# Substitutions in a nanobody modelled against an *Acidihalobacter aeolianus* protein

Target (organic solvent tolerance-like N-terminal domain-containing protein, possibly a single domain of it): MQQNSLTIVGERLTVVAPPNAPVERLSMEGTPARFSDVTPKGRKVDGHAAHMRYLPASQQVHLDGAAELTEGANTFSSAHIVYDTKTGVVTAGTPGTRVEATLVPGKQTAPATGKPAP

Starting nanobody (VHH): QVQLQESGGGLVQAGGSLRLSCAASGRTDGIYAMGWFRQAPGKEREFVAAILLRIGPSNYADSVKGRFTISRDNAKNTVYLQMNSLKPEDTAVYYCAAVDSSNSKNEYQYWGQGTQVTVSS

The two are predicted to dock like this:
């Protein structure tokens, strides 16, 4: 069971909870909304975007709208970033969109899926 | 395999308080939510409360809102149910349950054996 390290902060929280079941989705909006976590391997992750969604069943945080994420010394910028809270894998971009990444040698964890921008 | 072990049940007078604990063991890395159900004699098992383990929003049955609080200690793989202002109708066997990420339907796959809570008037 993971440490209680995941936080999401912002201006407006929406919680979707079916009757008699665990919370199904959290949505956070802000200017920007921010999250932080520590990966299973102990690396710090911070991110911000206009919108964030936590999806418990898939154990993912989705960052949308001028999304930026820092994992260790690596940074990623994209319209859309997915962070897997179970594995620490970061996926950035969608086909046909730009991804901007700054990678520091020896500190990389997950590849971006979009096209990196110089 | 996940095993759930409840503890903390007992006899308490109406208006009293009790704290239940549920410890999870085994392959718990896929568990993203845990909760409590209860079953009184002759009744169907009913939902009491549930909590997400990574970030803490909780859901409660209407009958316990304001009186019961679910919480977690992820370092100990344990969830708690703090039950305040207990009423005789809270008398039941309380079961811990857990939801695995391999099941996208928010269904409880693992269950404890239960702990008895008896509230006397």
């Amino acid at each position: 069971m993971q440490q209680n390290s995941l936080t999401i902060v912002g201006e407006r929280l929406t919680v979707v909870a079916p009757p008699n079941a665990p919370v199904e989705r959290l949505s956070m909006e802000g200017t920007p909304a921010r999250f932080s976590d520590v990966t299973p391997k102990g690396r710090k992750v911070d991110g911000h975007a206009a919108h964030m969604r936590y999806l418990p069943a898939s154990q993912q945080v989705h960052l949308d709208g001028a999304a930026e994420l820092t994992e260790g010394a690596n940074t990623f910028s994209s319209a859309h970033i997915v962070y897997d809270t179970k594995t620490g894998v970061v996926t950035a971009g969608t086909p046909g969109t730009r991804v901007e990444a700054t990678l520091v040698p020896g500190k990389q964890t997950a590849p971006a899926t979009g096209k990196p921008a110089p | 395999q996940v095993q759930l072990q409840e503890s903390g049940g007992g006899l308490v007078q109406a208006g009293g308080s009790l704290r239940l604990s549920c410890a999870a063991s085994g392959r718990t890395d896929g568990i993203y939510a845990m909760g409590w159900f209860r079953q009184a004699p002759g009744k169907e098992r009913e939902f009491v409360a549930a909590i997400l383990l990574r970030i803490g929003p909780s859901n409660y049955a209407d009958s316990v809102k304001g009186r019961f609080t679910i919480s977690r200690d992820n370092a100990k793989n344990t969830v708690y149910l703090q039950m305040n202002s207990l009423k005789p109708e809270d008398t039941a066997v309380y079961y811990c349950a857990a939801v695995d990420s391999s099941n996208s339907k928010n269904e409880y796959q693992y269950w404890g054996q239960g702990t008895q809570v008896t509230v006397s008037s």

The site comprised the target's N-terminal segment, a loop around Pro22, a hydrophobic patch including Leu6, Ile8, Leu26 and Tyr54, and nearby Asp37, Gln59 and Lys86. All three complementarity-determining regions (CDRs) of the nanobody touched it.

All structures and effects on binding were computed, and none was measured. Numbering is sequential along each chain rather than by an antibody scheme. Each trial modified the parent sequence, meaning the best design up to that point.

## Trial 1: L52M, L53F, R54F

Together, L52M, L53F and R54F in CDR2 were predicted to weaken binding greatly. Leu52 had rested against target Val23, Tyr54 and Pro56, while Leu53 had no consistent partner. Arg54 had formed a salt bridge with target Asp37 and a hydrogen bond to the target's Thr85 backbone, neither of which a phenyl ring can supply. The variant could not be placed reliably and was discarded.

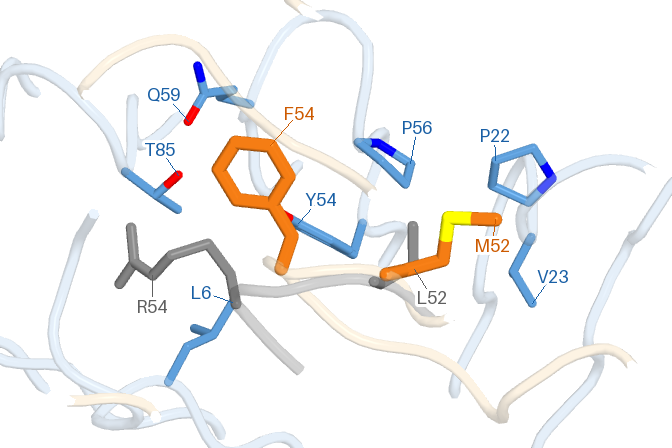
R54F and L52M overlaid on the parent pose near target Val23, Tyr54 and Thr85, with old side chains gray, new ones orange and target residues blue. In every panel, a dashed line is a polar contact in that particular model; the text follows the consensus of the predictions, so the two can differ.

## Trial 2: L52Y, R54N

With L52Y and R54N, the modelled interaction became much weaker, and no dependable pose emerged. Tyrosine may have crowded the hydrophobic space Leu52 occupied, and asparagine lacks the reach and charge that paired Arg54 with target Asp37. The two effects could not be separated.

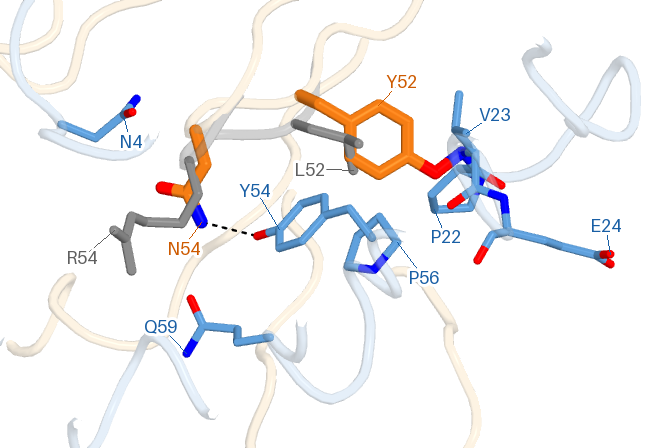
R54N and L52Y near target Val23, Tyr54 and Pro56.

## Trial 3: L53Y, R54S

L53Y with R54S also caused a large drop in predicted binding, leaving the pose uncertain. Leu52 was intact this time and Leu53 had no regular contact to lose, so suspicion fell on the loss of Arg54 and its salt bridge.

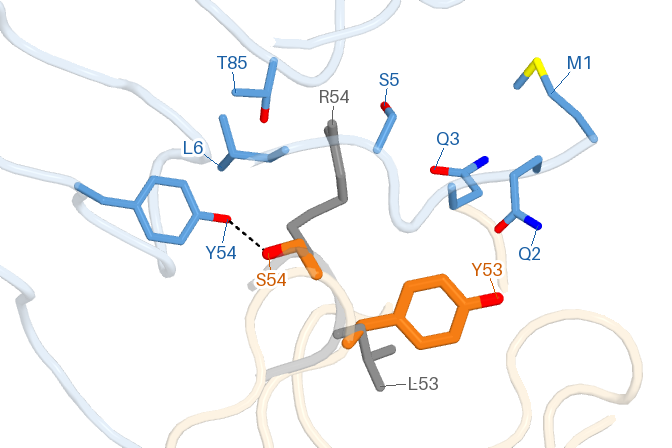
R54S and L53Y near target Met1, Leu6 and Thr85.

## Trial 4: A33T

A33T in CDR1 left predicted binding essentially unchanged. Ala33 had touched target Pro22, whereas threonine found no lasting partner. Nanobody Val99 picked up Pro22 and Leu52 reached target Leu26, perhaps offsetting this and other losses. The starting design remained the parent sequence.

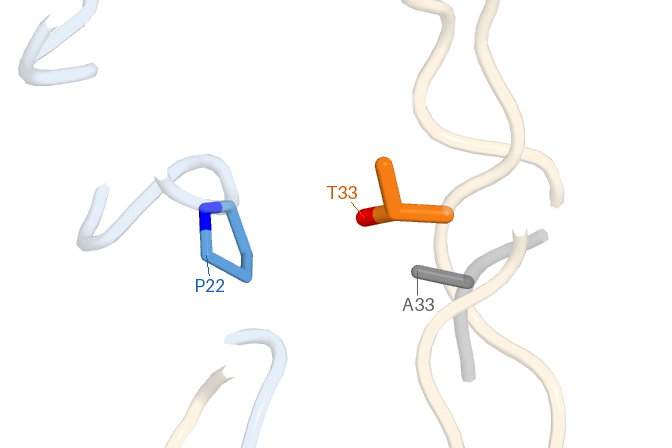
A33T beside target Pro22.

## Trial 5: G30D, N59Y

G30D in CDR1 and N59Y in CDR2 were jointly predicted to strengthen binding. Gly30 had only grazed the target, but aspartate formed a salt bridge with its Lys86. Asn59 had hydrogen-bonded to the target backbone at Pro18 and Ala21; tyrosine instead laid its ring against target Ala17 and Val23 and bonded to the Val23 backbone. Either charge pairing or added nonpolar contact could have helped. Both substitutions were carried forward.

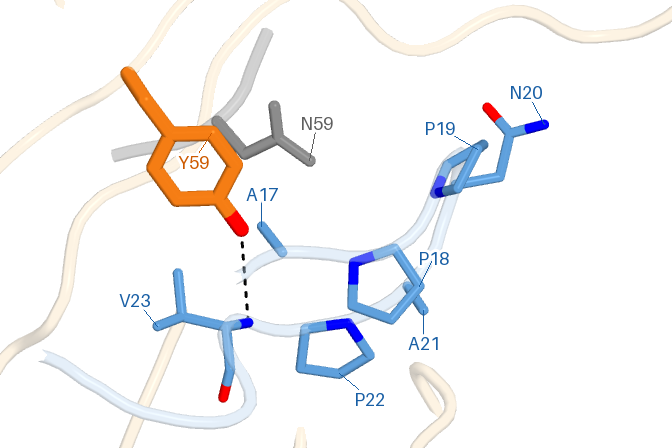
N59Y along the target segment from Ala17 to Val23.

## Trial 6: Y59V

The modelled interaction got weaker with Y59V. The nanobody adopted a different pose, with valine against target Ile8 and Leu13 instead of Ala17 and Val23. A short, branched side chain probably could not cover the surface the ring had covered, and Tyr59 was retained.

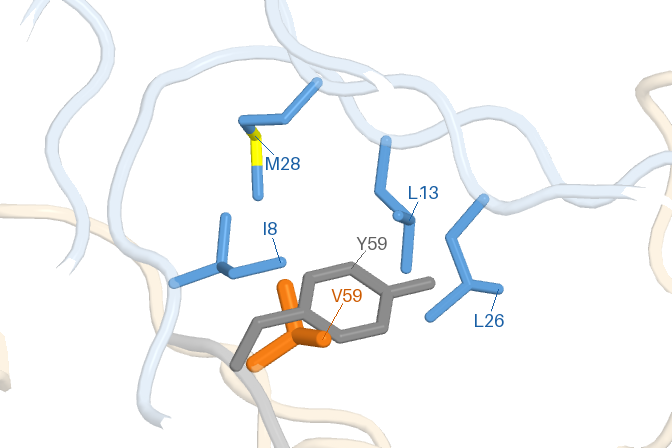
Y59V near target Ile8 and Leu13, with the parent nanobody overlaid on the new pose.

## Trial 7: P57I

P57I in CDR2 was predicted to strengthen binding substantially. Proline and isoleucine both contacted target Leu26, and nanobody Arg54 actually lost its contact with target Tyr54, so the contacts did not explain the gain. Isoleucine may have fitted the leucine better or relieved proline's constraint on the loop backbone. Ile57 joined the parent sequence.

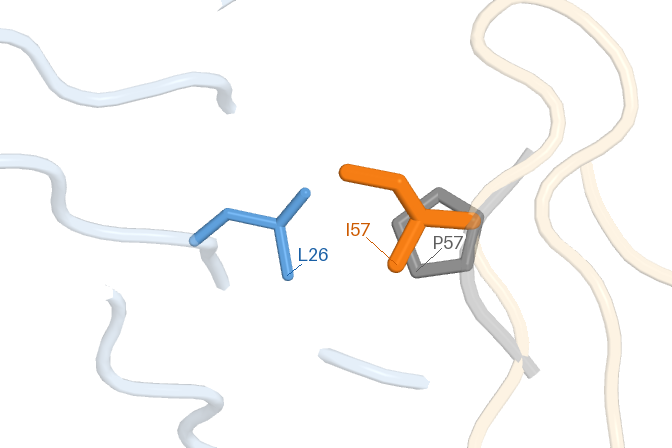
P57I against target Leu26.

## Trial 8: R54N, I55W

Combining R54N and I55W in CDR2 made the modelled interaction far weaker. Asn54 stayed against target Leu6 but lost arginine's links to target Asp37 and Thr85. Ile55 had sat among target Leu6, Ile8, Leu26 and Tyr54; tryptophan gave up Leu26 and spread to Thr7, Phe35 and Val61. This wider footprint did not rescue the variant, although tryptophan's own effect remained unknown.

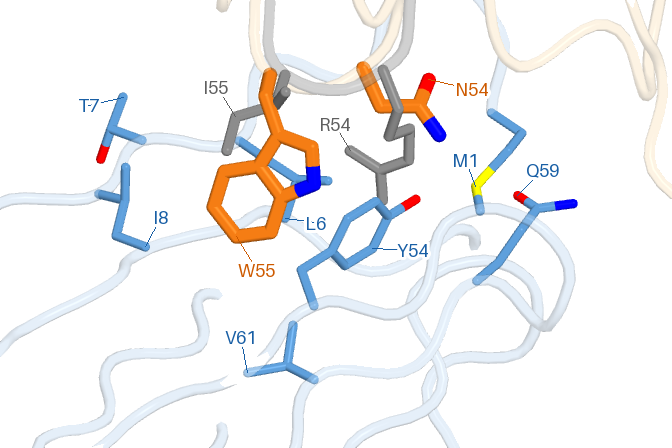
R54N and I55W near target Leu6, Ile8, Tyr54 and Val61.

## Trial 9: D30G, Y59N

D30G and Y59N, which restored two starting residues, were predicted to weaken binding. The salt bridge to target Lys86 disappeared. Asn59 kept a hydrogen bond to the target's Ala21 backbone but lacked the ring's contacts with Ala17 and Val23. The Asp30 and Tyr59 pair therefore still appeared useful alongside Ile57, and it stayed.

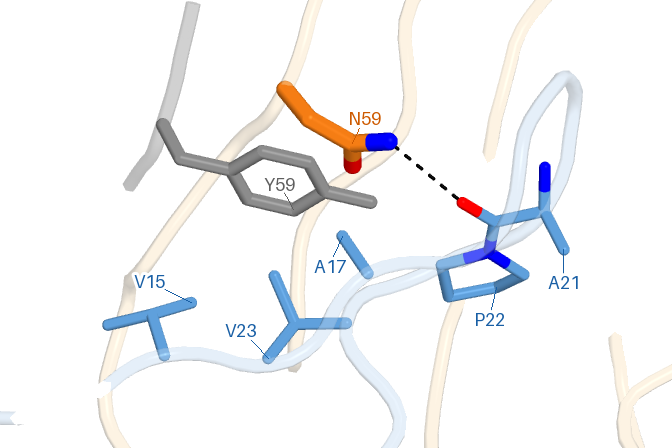
Y59N near target Ala17, Ala21 and Val23.

## Trial 10: D30Q

Predicted binding scarcely moved with D30Q. Glutamine exchanged the salt bridge with target Lys86 for a hydrogen bond to target Gln59, suggesting that a negative charge was not essential at this CDR1 position. Asp30 remained in the parent sequence.

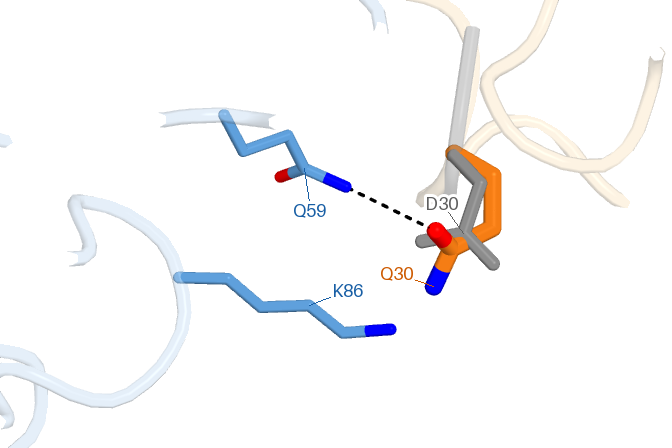
D30Q near target Gln59 and Lys86.

## Trial 11: R54Q, Y59V

R54Q plus Y59V sharply weakened the modelled interaction, and no reliable complex was obtained. Glutamine can donate hydrogen bonds but cannot replace arginine's ion pair with target Asp37. Valine had already been unfavorable at position 59, so both substitutions probably contributed.

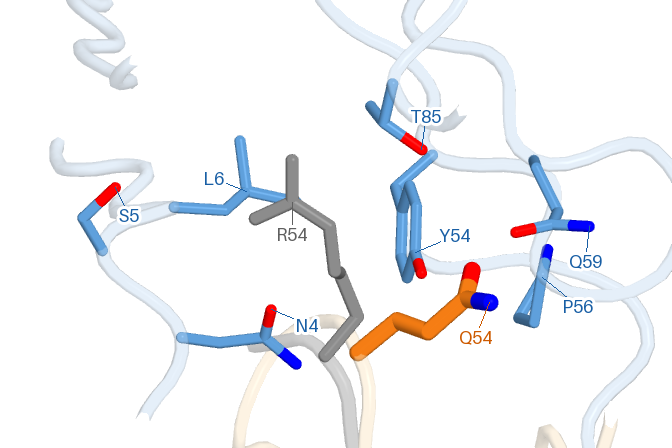
R54Q overlaid on the parent pose near target Asn4, Leu6 and Thr85.

## Trial 12: Y108R

Y108R in CDR3 was predicted to weaken binding severely. Tyr108 had lain against target Ala21 and Pro22, and with arginine the nanobody had no well-defined placement. Aromatic rings stack well on proline, an interaction that a flexible, charged side chain probably could not reproduce.

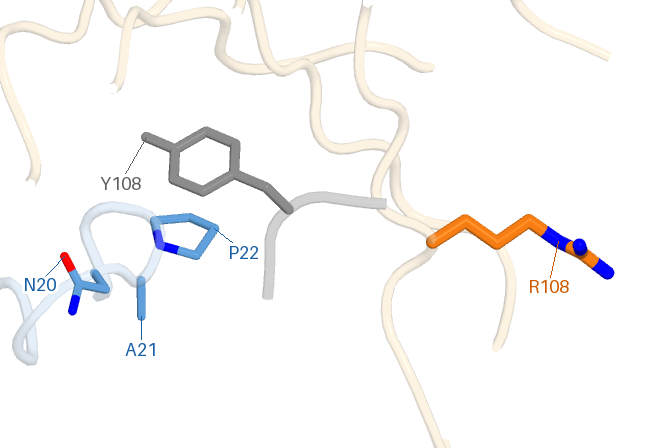
Y108R overlaid on the parent pose beside target Asn20, Ala21 and Pro22.

## Trial 13: D29G, Y59W, Y108D

The modelled interaction became much weaker with D29G, Y59W and Y108D. The pose changed, and Trp59 moved from the target's Ala17 and Val23 to its Ile8, Leu13, Leu26, Met28 and Tyr54. Asp108 lost tyrosine's hold on target Ala21 and Pro22, while CDR1 position 29 had no persistent contact before or after. Losing the ring at 108 might alone have accounted for the result.

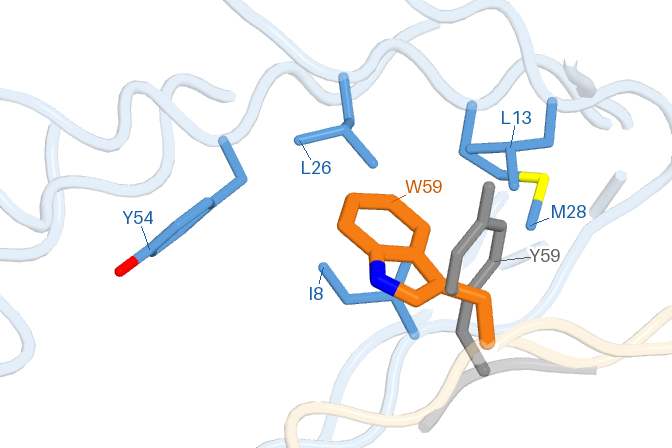
Y59W near target Ile8, Leu13 and Met28, with the parent nanobody overlaid on the new pose.

## Trial 14: A33E, G56S, Y59F

A33E in CDR1, with G56S and Y59F in CDR2, was predicted to strengthen binding. Positions 33 and 56 had lacked stable partners in the parent sequence. Glu33 now touched target Pro22 and hydrogen-bonded to the Val23 backbone, while Ser56 bonded to target Asn4. Phe59 lost tyrosine's hydrogen bond but lay against target Val15 and Val23, suggesting that the ring mattered more than the hydroxyl. No substitution could be credited alone, and all three were carried forward.

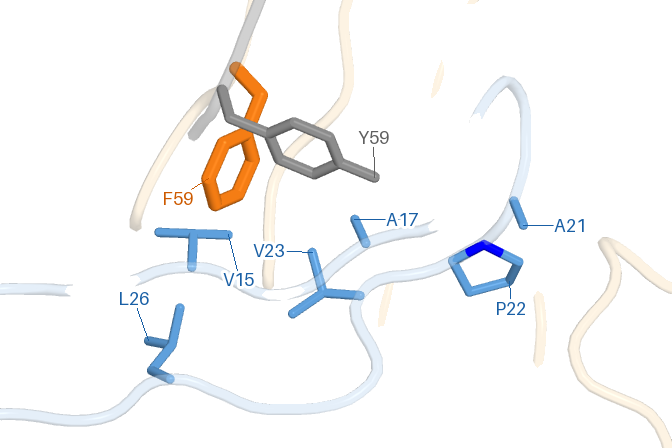
Y59F near target Val15, Ala17 and Val23.

## Trial 15: L52F, N106L, Y108K

Predicted binding fell steeply with L52F, N106L and Y108K, and the pose became unreliable. Leu52 had fitted among target Val23, Leu26 and Pro56, where phenylalanine may have been too bulky. In CDR3, leucine could not reproduce Asn106's hydrogen bonds to target Glu24 and the Pro22 backbone, and lysine removed the ring at 108. Any of these could have been responsible.

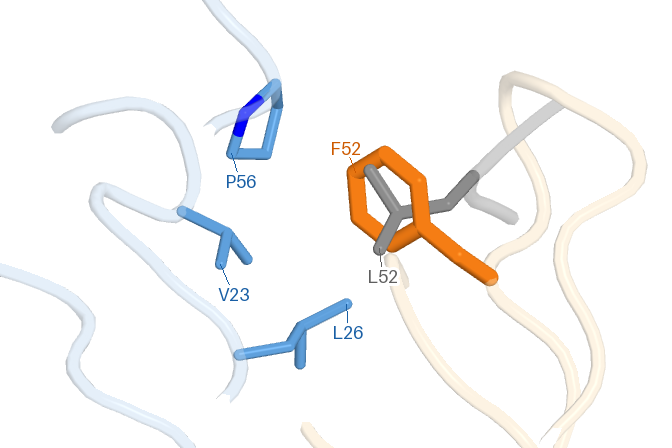
L52F among target Val23, Leu26 and Pro56.

## Trial 16: Y32V

Y32V in CDR1 made no appreciable difference to the modelled interaction. Tyrosine had contacted target Pro56 and Ala57; valine kept Pro56 and added target Gln59, while nanobody Ser101 took over Ala57. A ring seemed dispensable here, but the parent sequence kept Tyr32.

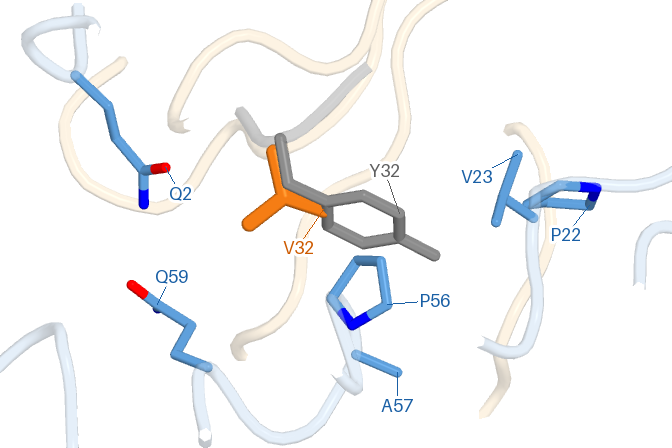
Y32V near target Pro56, Ala57 and Gln59.

## Trial 17: I31A, L52T, N106S

I31A, L52T and N106S together were predicted to weaken binding markedly. Ile31 in CDR1 had only brushed the target's N-terminus, and alanine made no regular contact. Thr52 retained target Val23 but lost Leu26 and Pro56, and Ser106 lacked both of asparagine's hydrogen bonds. Nanobody Arg54 also lost its backbone pairing with target Ser5 and Leu6. The shorter side chains probably loosened several parts of the interface at once.

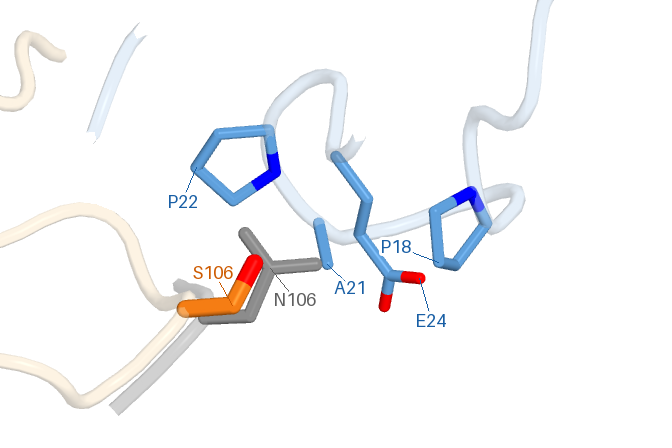
N106S near target Ala21, Pro22 and Glu24.

## Trial 18: Y108E

With Y108E, the modelled interaction was far weaker and no trustworthy pose remained. Glutamate thus fared as poorly as arginine. Since both charges were unfavorable, the likely cause was loss of the aromatic surface against target Ala21 and Pro22.

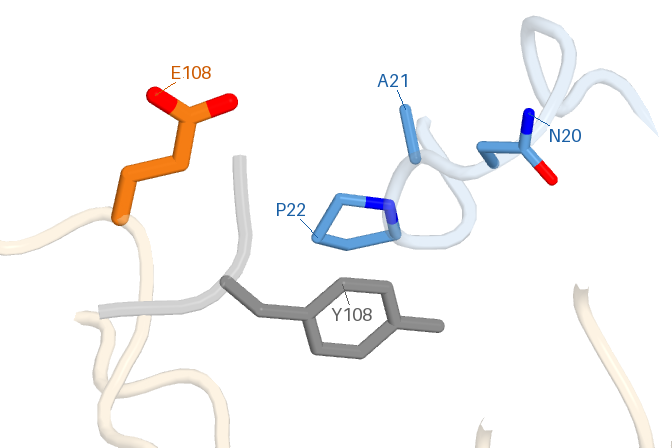
Y108E overlaid on the parent pose beside target Asn20, Ala21 and Pro22.

## Trial 19: Q109H

Q109H in CDR3 had no clear effect on predicted binding. Neither side chain consistently reached the target, which probably explained the tolerance despite the sensitivity of neighboring Tyr108. The substitution was not adopted.

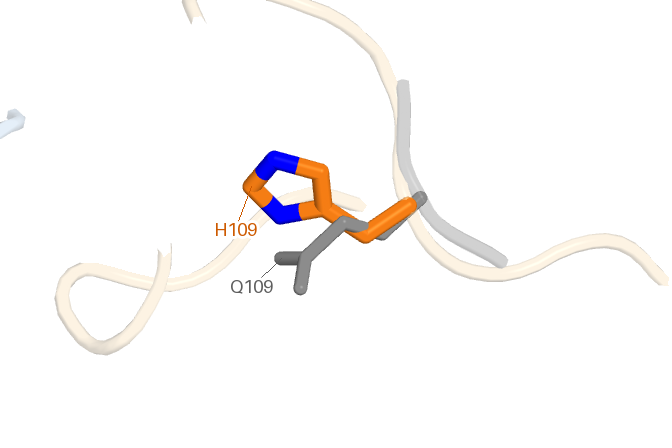
Q109H, with no target residue close enough to be drawn.

## Final design and preferences of the site

The best design came from trial 14 and carried G30D, A33E, G56S, P57I and N59F relative to the start. It had a confidently modelled interface and was predicted to bind much more strongly than the starting nanobody.

Final nanobody: QVQLQESGGGLVQAGGSLRLSCAASGRTDDIYEMGWFRQAPGKEREFVAAILLRISISFYADSVKGRFTISRDNAKNTVYLQMNSLKPEDTAVYYCAAVDSSNSKNEYQYWGQGTQVTVSS

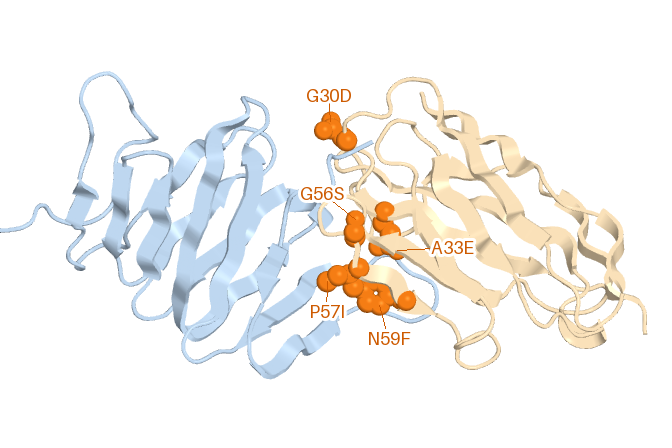
The final complex, with the target pale blue, the nanobody pale orange and side chains that differ from the start as orange spheres.

The predictions favored a CDR2 with aliphatic side chains on the target's hydrophobic patch: Leu52, Ile55 and Ile57, the last giving the only large gain from a single substitution. They also favored a long, positive arginine at 54 to reach target Asp37 and the Thr85 backbone. Every variant lacking Arg54 or Leu52 fared much worse, although each carried other substitutions too.

Along the target's Val15 to Glu24 stretch, the predictions favored aromatic rings: phenylalanine or tyrosine at nanobody position 59 against Val23, and tyrosine at 108 against Ala21 and Pro22. Hydrogen-bonding side chains at nanobody positions 30, 33, 56 and 106 accompanied the best design, although their individual contributions were not established. Positions 32 and 109 tolerated the replacements tried.

The changes to avoid, on these predictions, were a charge at 108, valine at 59, an uncharged residue at 54 and, less certainly, a bulkier or smaller one at 52. Touching more target residues, as tryptophan did at 55 and 59, was no assurance of stronger modelled binding.